User: I have an 88-residue minibinder for an exonuclease domain-containing protein from Actinoplanes.

The target sequence, possibly one domain of the protein: MIVIFDLEYTTWVGAQDRGWTGADEFREIVQIGAVRVDPVTLALDGEFEVLVQPVRNPRLSAFFQQLTGISQDAITERGVGFAEALDLFLKFCDGGYALSYGNDMVILGENLVLQYPPGRRTAGPLPPFVNIRPYLNRVLPSTVPLAAGSLAGALGRPGPIESNHDALEDCHSILETLRHLREMGLPIFDLTAAPSAGPP

The starting binder: MTEEEFWDRVDQISDLEMKAALIMAFLKPLYKAQGGKRIFSKRLLEELDETYEKIKEKYEKTKALLLKFDLEDIIKVIENHMKRILGR

Folding the sequences together gives this model.
Amino acid sequence: MIVIFDLEYTTWVGAQDRGWTGADEFREIVQIGAVRVDPVTLALDGEFEVLVQPVRNPRLSAFFQQLTGISQDAITERGVGFAEALDLFLKFCDGGYALSYGNDMVILGENLVLQYPPGRRTAGPLPPFVNIRPYLNRVLPSTVPLAAGSLAGALGRPGPIESNHDALEDCHSILETLRHLREMGLPIFDLTAAPSAGPP
Amino acid sequence: MTEEEFWDRVDQISDLEMKAALIMAFLKPLYKAQGGKRIFSKRLLEELDETYEKIKEKYEKTKALLLKFDLEDIIKVIENHMKRILGR
């Protein structure tokens, strides 16, 4: 099985342009979404979603809440600690490759320092991570300007035209895009094998 | 977390970009806790520098334009942290 995952993390007006270099600007994970998929058939095997209560910036900015639709109340009611969330996510991956549209593994790495308790080991090994954006953009150049959640809709497949910035919806958008490419005979690479170093 | 605990965590990471992220995420809170003083271990600074040089080498060897753009973003983040936190 392979996994497609997506993260939503704390942000503020202008934070991306600053590279999160503002004094208290950290990219703390607030949502992990994932789908587990058969790499041969692209059949959905399972879904995963968890909300995470950040610790360094425990109150979500208005900008983040508007962008993602994730409210402070939702985090208060359903948010878990990052260590629990990561352990559940790793269990869901079950050693499969973890694909993302972007460098989401970098954000996970940051959060292993920001939110994971010192001295605690992860419940299992980290899976191999692959940023598929360059591969997907090469095969289908019209996707270059698109966010993950906008991919499927832009291709006329089920999904929103404009991303709602929901991690699980974004995973389904990515999956639907991979299915579209397979139907066209234009796969990004062999999903059953370890991906080669970047596109030619 | 202590620096020893940090190195234990780094030892679990083989991904070059993820390693850089761990180091930068460790440096920023430490810098703030020190009141903006640039007191960092030689090992920590050497590991960041080595990781940065390896990412730059990967960038120079990469011929695919879109992969270069992803690497440029990571390089920019590292360079901004070096400038603001390390005074480089």

How does it sit on the target?

Expert: Binder helix 2 lies against a target helix, with A21, L22, A25 and F26 covering the target's stretch from V106 to L114. The binder's N-terminus and helix 1 meet target V113 and the loop around P118. Binder K28 reaches the target loop around W20, while helix 4 touches target N131, P134 and R138.

The structures are predictions, and every binding outcome is computed from their interfaces rather than measured.

User: What does the binder mutation M1G do? M1 rests against target P118.

Expert: Predicted affinity falls sharply, and the variant cannot be placed reliably on the target. Glycine removes the side chain covering the proline and loosens the backbone, either of which might matter. The starting sequence remains the working design.

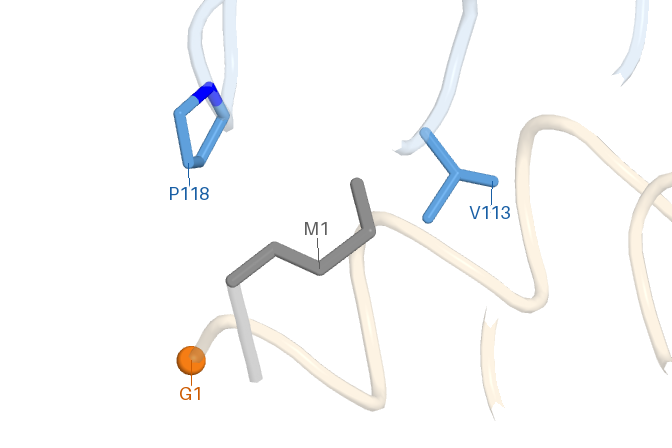
M1G near target V113 and P118, overlaid on the earlier pose, with the old side chain gray, the new one orange and target residues blue. The close-ups each come from a single predicted structure, whose polar contacts are dashed; the description keeps to bonds found in a majority of the models.

User: Binder K28 hydrogen-bonds to the backbone of target W20, G22 and E25 and leans on target F26. What about K28L?

Expert: Predicted binding is greatly reduced, with no dependable pose. A leucine side chain cannot donate hydrogen bonds, so the starting design probably loses a tether it relies on.

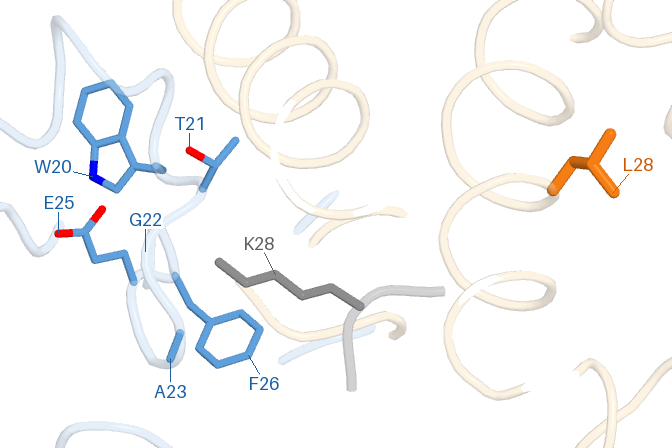
K28L overlaid on the earlier pose, beside target W20, G22, E25 and F26.

User: And F6V, where the helix 1 phenylalanine contacts target V113?

Expert: This step brings a large fall in predicted affinity. The binder's placement becomes uncertain. Valine is still hydrophobic, but it may be too short to reach V113, and it suits a helix less well.

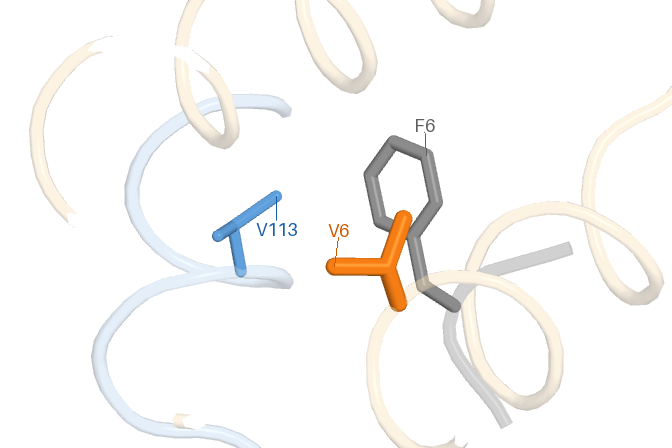
F6V shown with target V113.

User: Binder E17, in helix 2, only grazes target V106. How does E17V fare?

Expert: Predicted affinity drops steeply, and no convincing bound arrangement emerges. So slight a contact does not explain this. The lost charge or valine's branching within a helix could contribute.

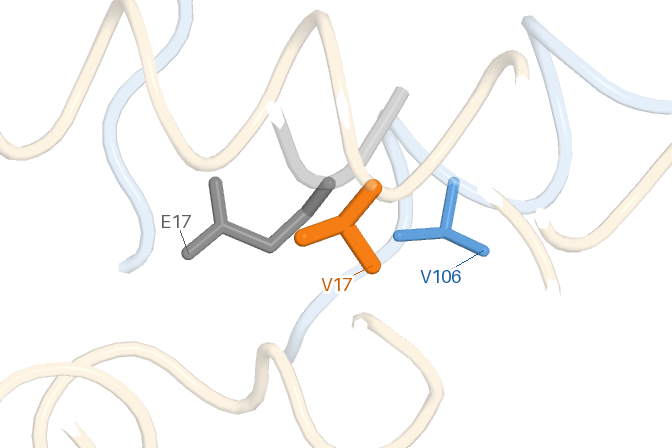
E17V on the earlier pose, next to target V106.

User: What if that same glutamate at the edge of target V106 becomes aspartate, E17D?

Expert: Predicted binding is again much reduced, without a trustworthy pose. Keeping the negative charge is therefore not enough. Aspartate and valine are both shorter than glutamate and poorer helix formers, which offers a possible common cause.

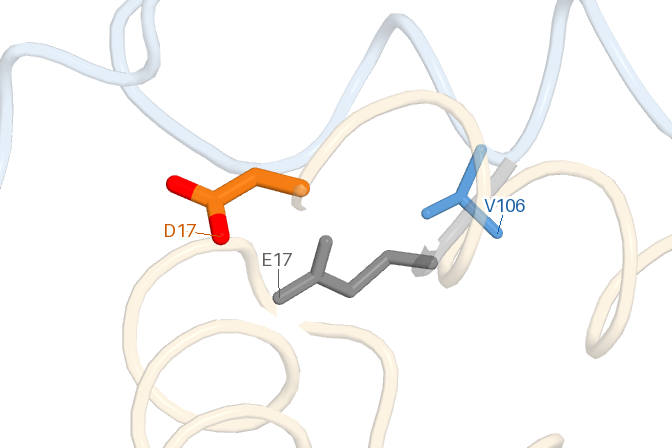
E17D on the earlier pose, next to target V106.

User: Binder L22 sits against target G109 and V113. What happens with L22K?

Expert: Predicted affinity falls a long way, and the complex is no longer well defined. Glycine leaves a shallow hollow on the target helix, beside a nonpolar valine. Leucine plausibly fills it, whereas lysine would bring a charge that is costly to bury.

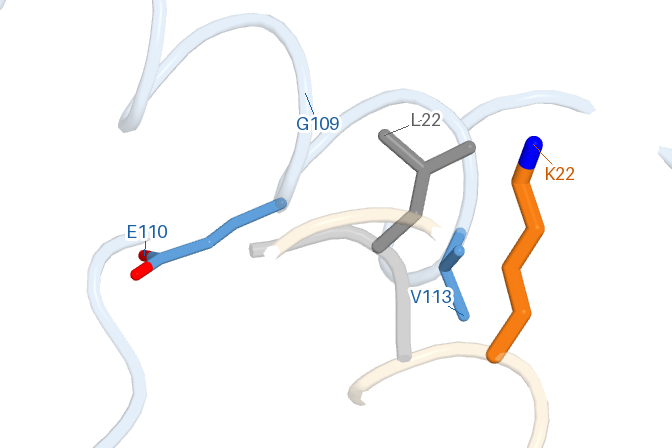
L22K superimposed on the earlier pose, with target G109, E110 and V113.

User: One turn along, binder A25 touches target E110, V113 and L114. What does A25F give?

Expert: A severe reduction in predicted binding. There is no reliable pose to inspect, but the helices approach closely here, and a phenyl ring probably cannot fit where a methyl group does.

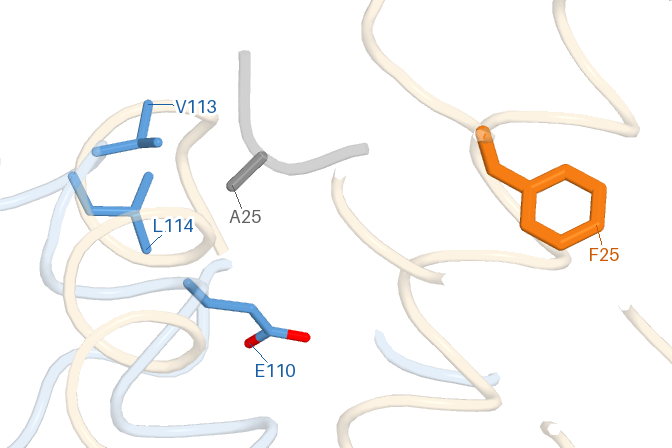
A25F superimposed on the earlier pose, with target E110, V113 and L114.

User: F69, in binder helix 4, has no consistent contact with the target. What about F69D?

Expert: Predicted affinity rises sharply, and F69D enters the working design. The aspartate forms a salt bridge with target R138 and lies against target P134 and Y135.

The pose also shifts. Binder I13 now meets target L126, binder L22 reaches target L112, and binder L65 meets target Y135. Binder A21 leaves target V106, and binder R9 loses its packing against target L112 and its hydrogen bond to the Y116 backbone. The likely explanation is that a ring contributing little to the interface gives way to a complementary charge, though the rearrangement may supply part of the gain.

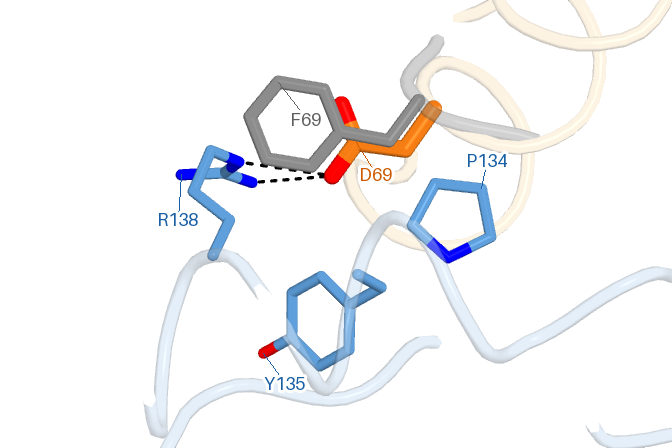
F69D with target P134, Y135 and R138, the old binder overlaid on the new pose.

User: In this working design, binder E17 just brushes target M105 and F129. How does E17D behave here?

Expert: Predicted binding is strongly reduced. D17 contacts M105, but the binder moves. Its Q12, D15 and M18 gain contacts with target T122, F129 and L108, respectively, while its M1, L22 and L65 lose target P118, G109 and Y135. The shorter side chain may alter how helix 2 seats, with effects across the interface.

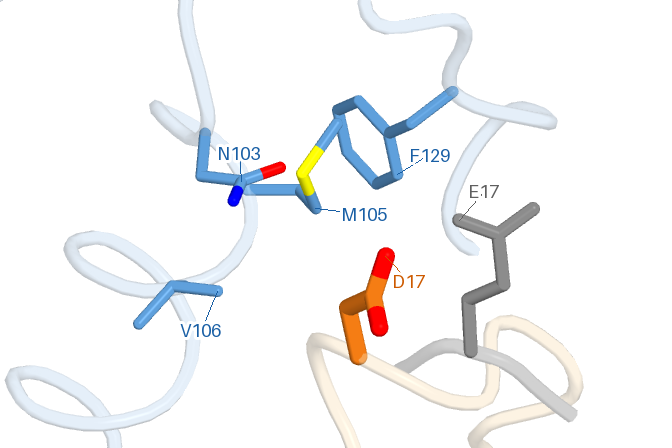
E17D among target N103, M105, V106 and F129.

User: Binder D73 hydrogen-bonds to target N103 and N131 and touches P134. What follows from D73N?

Expert: Predicted affinity falls, so D73 stays. Asparagine keeps the N103 bond and the P134 contact but loses the bond to N131. Among changes elsewhere, binder A21 regains target V106 and binder A25 loses target V113. Aspartate's two accepting oxygens probably suit this pair of target asparagines better than an amide does.

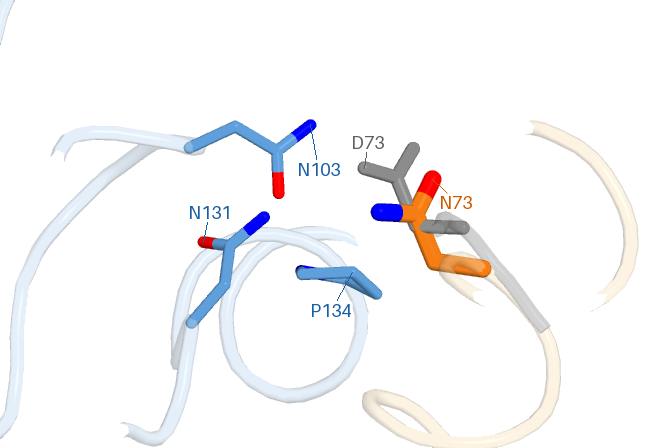
D73N with target N103, N131 and P134.

User: Binder D70 lies against target V130 and N131 and hydrogen-bonds to the N131 backbone. What follows from D70N?

Expert: Predicted binding is improved, and the working design now carries both F69D and D70N. N70 keeps the same contacts, while binder K32 gains a hydrogen bond to the backbone of target G22. The local contacts don't explain the gain. Perhaps a neutral amide is easier to bury, or eases repulsion with binder D69 and D73.

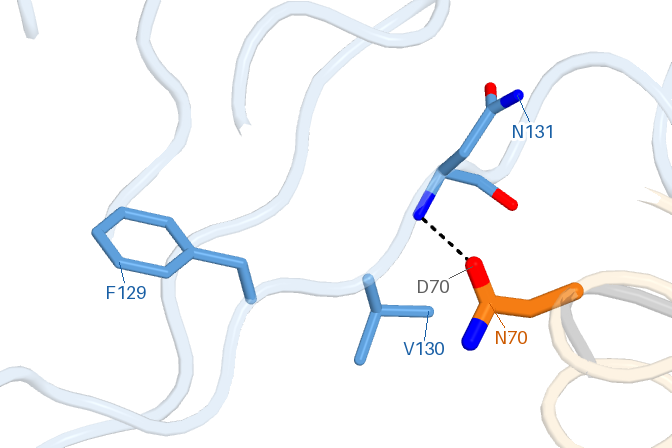
D70N beside target F129, V130 and N131.

User: What does M18F do? Binder M18 nestles among target M105, L126 and F129.

Expert: It lowers predicted affinity drastically, leaving no credible pose. This patch is hydrophobic, but shape probably matters as well: flexible methionine can bend into a space that may exclude a rigid ring.

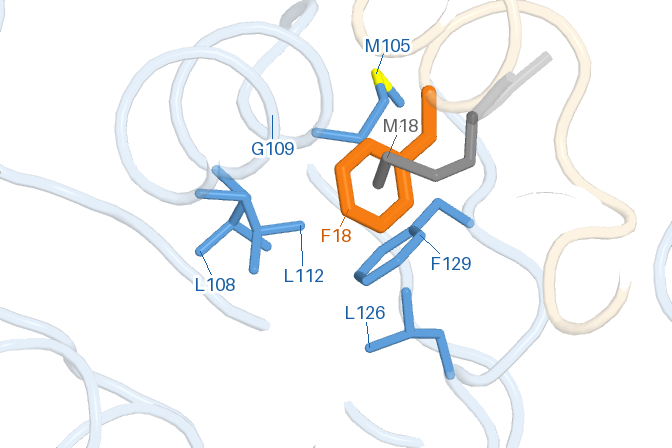
M18F overlaid on the earlier pose, with target M105, L112, L126 and F129 among its neighbors.

User: Binder L65 rests on target Y135. How about L65E?

Expert: Predicted binding is essentially unchanged, and the working design keeps leucine. Glutamate retains the Y135 contact and adds a salt bridge to target R138. That arginine already has binder D69 as a partner, so another acid may add little.

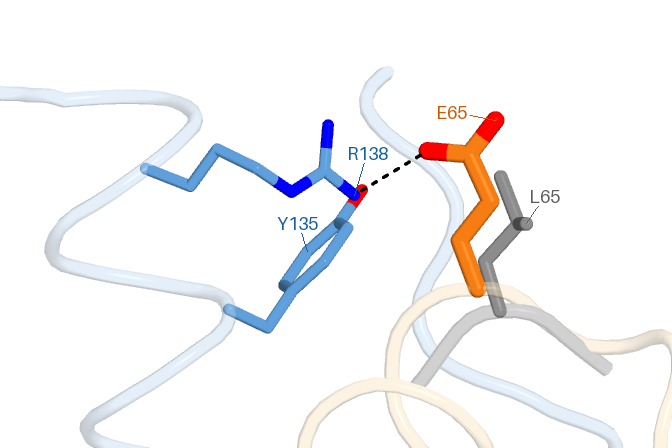
L65E with target Y135 and R138.

User: And N80D, at a helix 4 position with no lasting target contact?

Expert: Predicted affinity holds about level, so the mutation is not carried forward. D80 finds no steady partner either, although binder K32 picks up target A23. The position seems too far from the target for its charge to matter much.

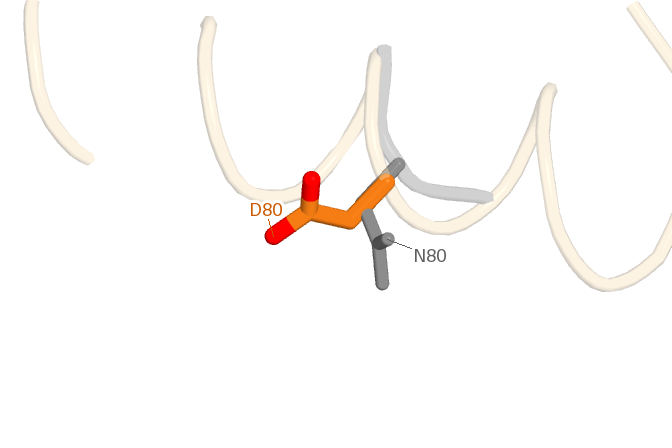
N80D, with no target residue close enough to be drawn.

User: Binder R9 hydrogen-bonds to the backbone of target L112, P117, P118 and R120 and lies along Y116. What does R9E do?

Expert: It leaves predicted binding about the same, and R9 stays. Glutamate instead bonds to the backbone of target G119. Binder M1 and I13 lose target V113 and L126, respectively, and binder K32 gains target A23. These contacts don't account for the tolerance, but it suggests that the arginine's network is dispensable in this design.

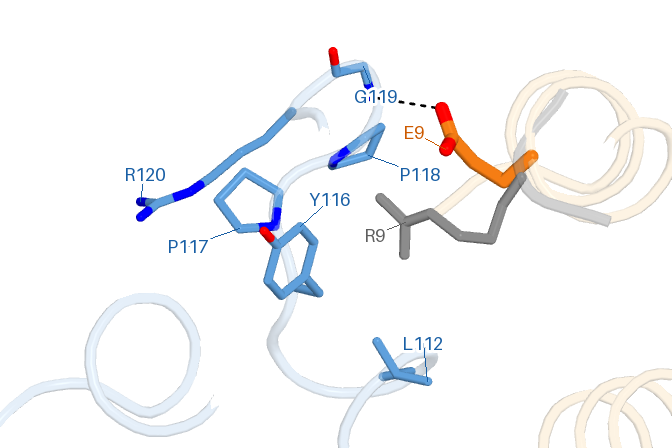
R9E beside target L112 and the loop from Y116 to R120.

User: Binder K28 now hydrogen-bonds to the backbone of target G19. What does K28L do in this setting?

Expert: There is no appreciable change in predicted affinity, and the working design keeps lysine. L28 has no stable target contact, while binder Q12 gains target R121 and binder K32 gains target F26. The same mutation is very costly in the starting design. Here, a better anchored helix 4 and K32's hold on the target loop may make K28 redundant.

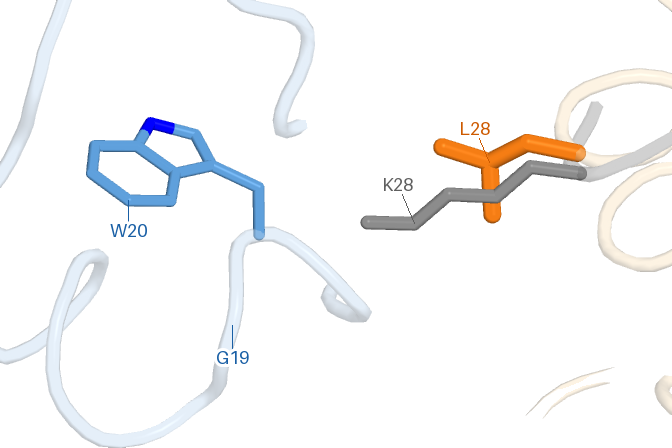
K28L near target G19 and W20.

User: A64, in a binder loop, touches target F189. What comes of A64F?

Expert: Predicted binding stays much as it is, so this step is not kept. The ring contacts target F189 and also D190. Extra surface at the rim of the interface may be too exposed to contribute much.

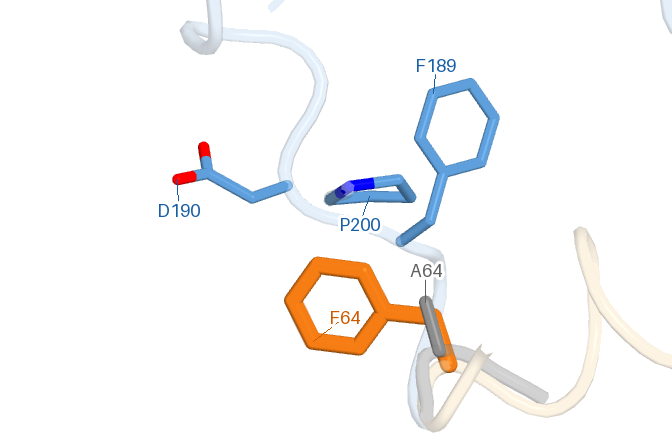
A64F with target F189, D190 and P200.

User: Binder E17 now sits against target M105. What is the effect of E17V on this working design?

Expert: Predicted affinity falls heavily, and the binder has no well-supported placement. Valine and aspartate are thus each costly both before and after F69D. Glutamate's reach or helix preference may be responsible, since its modest contact hardly explains such sensitivity.

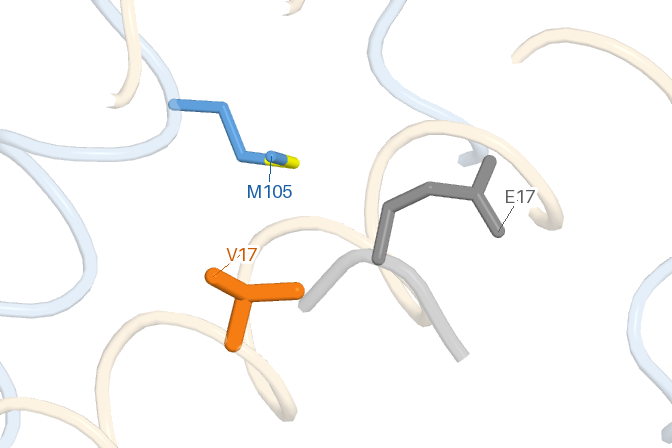
E17V overlaid on the earlier pose, beside target M105.

User: Which design comes out best overall?

Expert: The one carrying F69D and D70N. Its predicted binding is greatly improved over the start, and its interface is modelled with confidence.

Its sequence: MTEEEFWDRVDQISDLEMKAALIMAFLKPLYKAQGGKRIFSKRLLEELDETYEKIKEKYEKTKALLLKDNLEDIIKVIENHMKRILGR

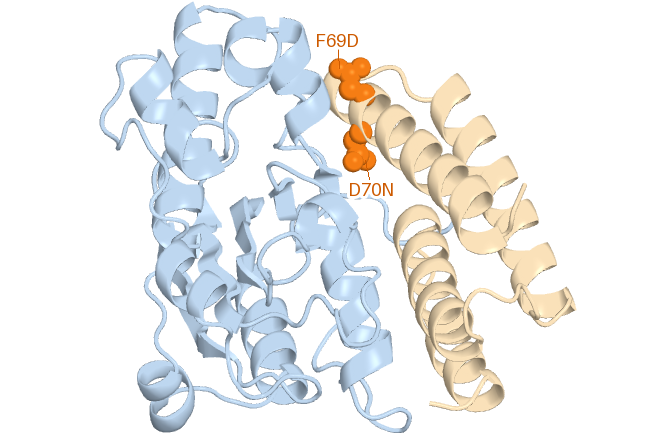
The whole final complex, with the target pale blue, the binder pale orange and the side chains from F69D and D70N as orange spheres.

User: What does this target want from a binder?

Expert: On binder helix 4, the predictions favor precisely placed polar groups: an aspartate at 69 facing target R138, a neutral asparagine at 70 against the target N131 backbone, and an aspartate at 73 bridging target N103 and N131. The same acid-to-amide swap raises predicted affinity at 70 and lowers it at 73, so each site needs its own judgment.

On helix 2, they favor nonpolar side chains of matching size: flexible methionine at 18 against target M105, L126 and F129, leucine at 22 over target G109 and L112, and small alanine at 25 beside target E110 and V113. Glutamate is preferred at 17. Binder M1 and F6 also look worth keeping, though they, like L22 and A25, are tested only in the starting design.

The predictions argue against phenylalanine at 18 or 25, lysine at 22, and valine or aspartate at 17. Once both helix 4 mutations are present, R9E and K28L are tolerated, while extra bulk at 64 or another acid at 65 or 80 brings no predicted gain.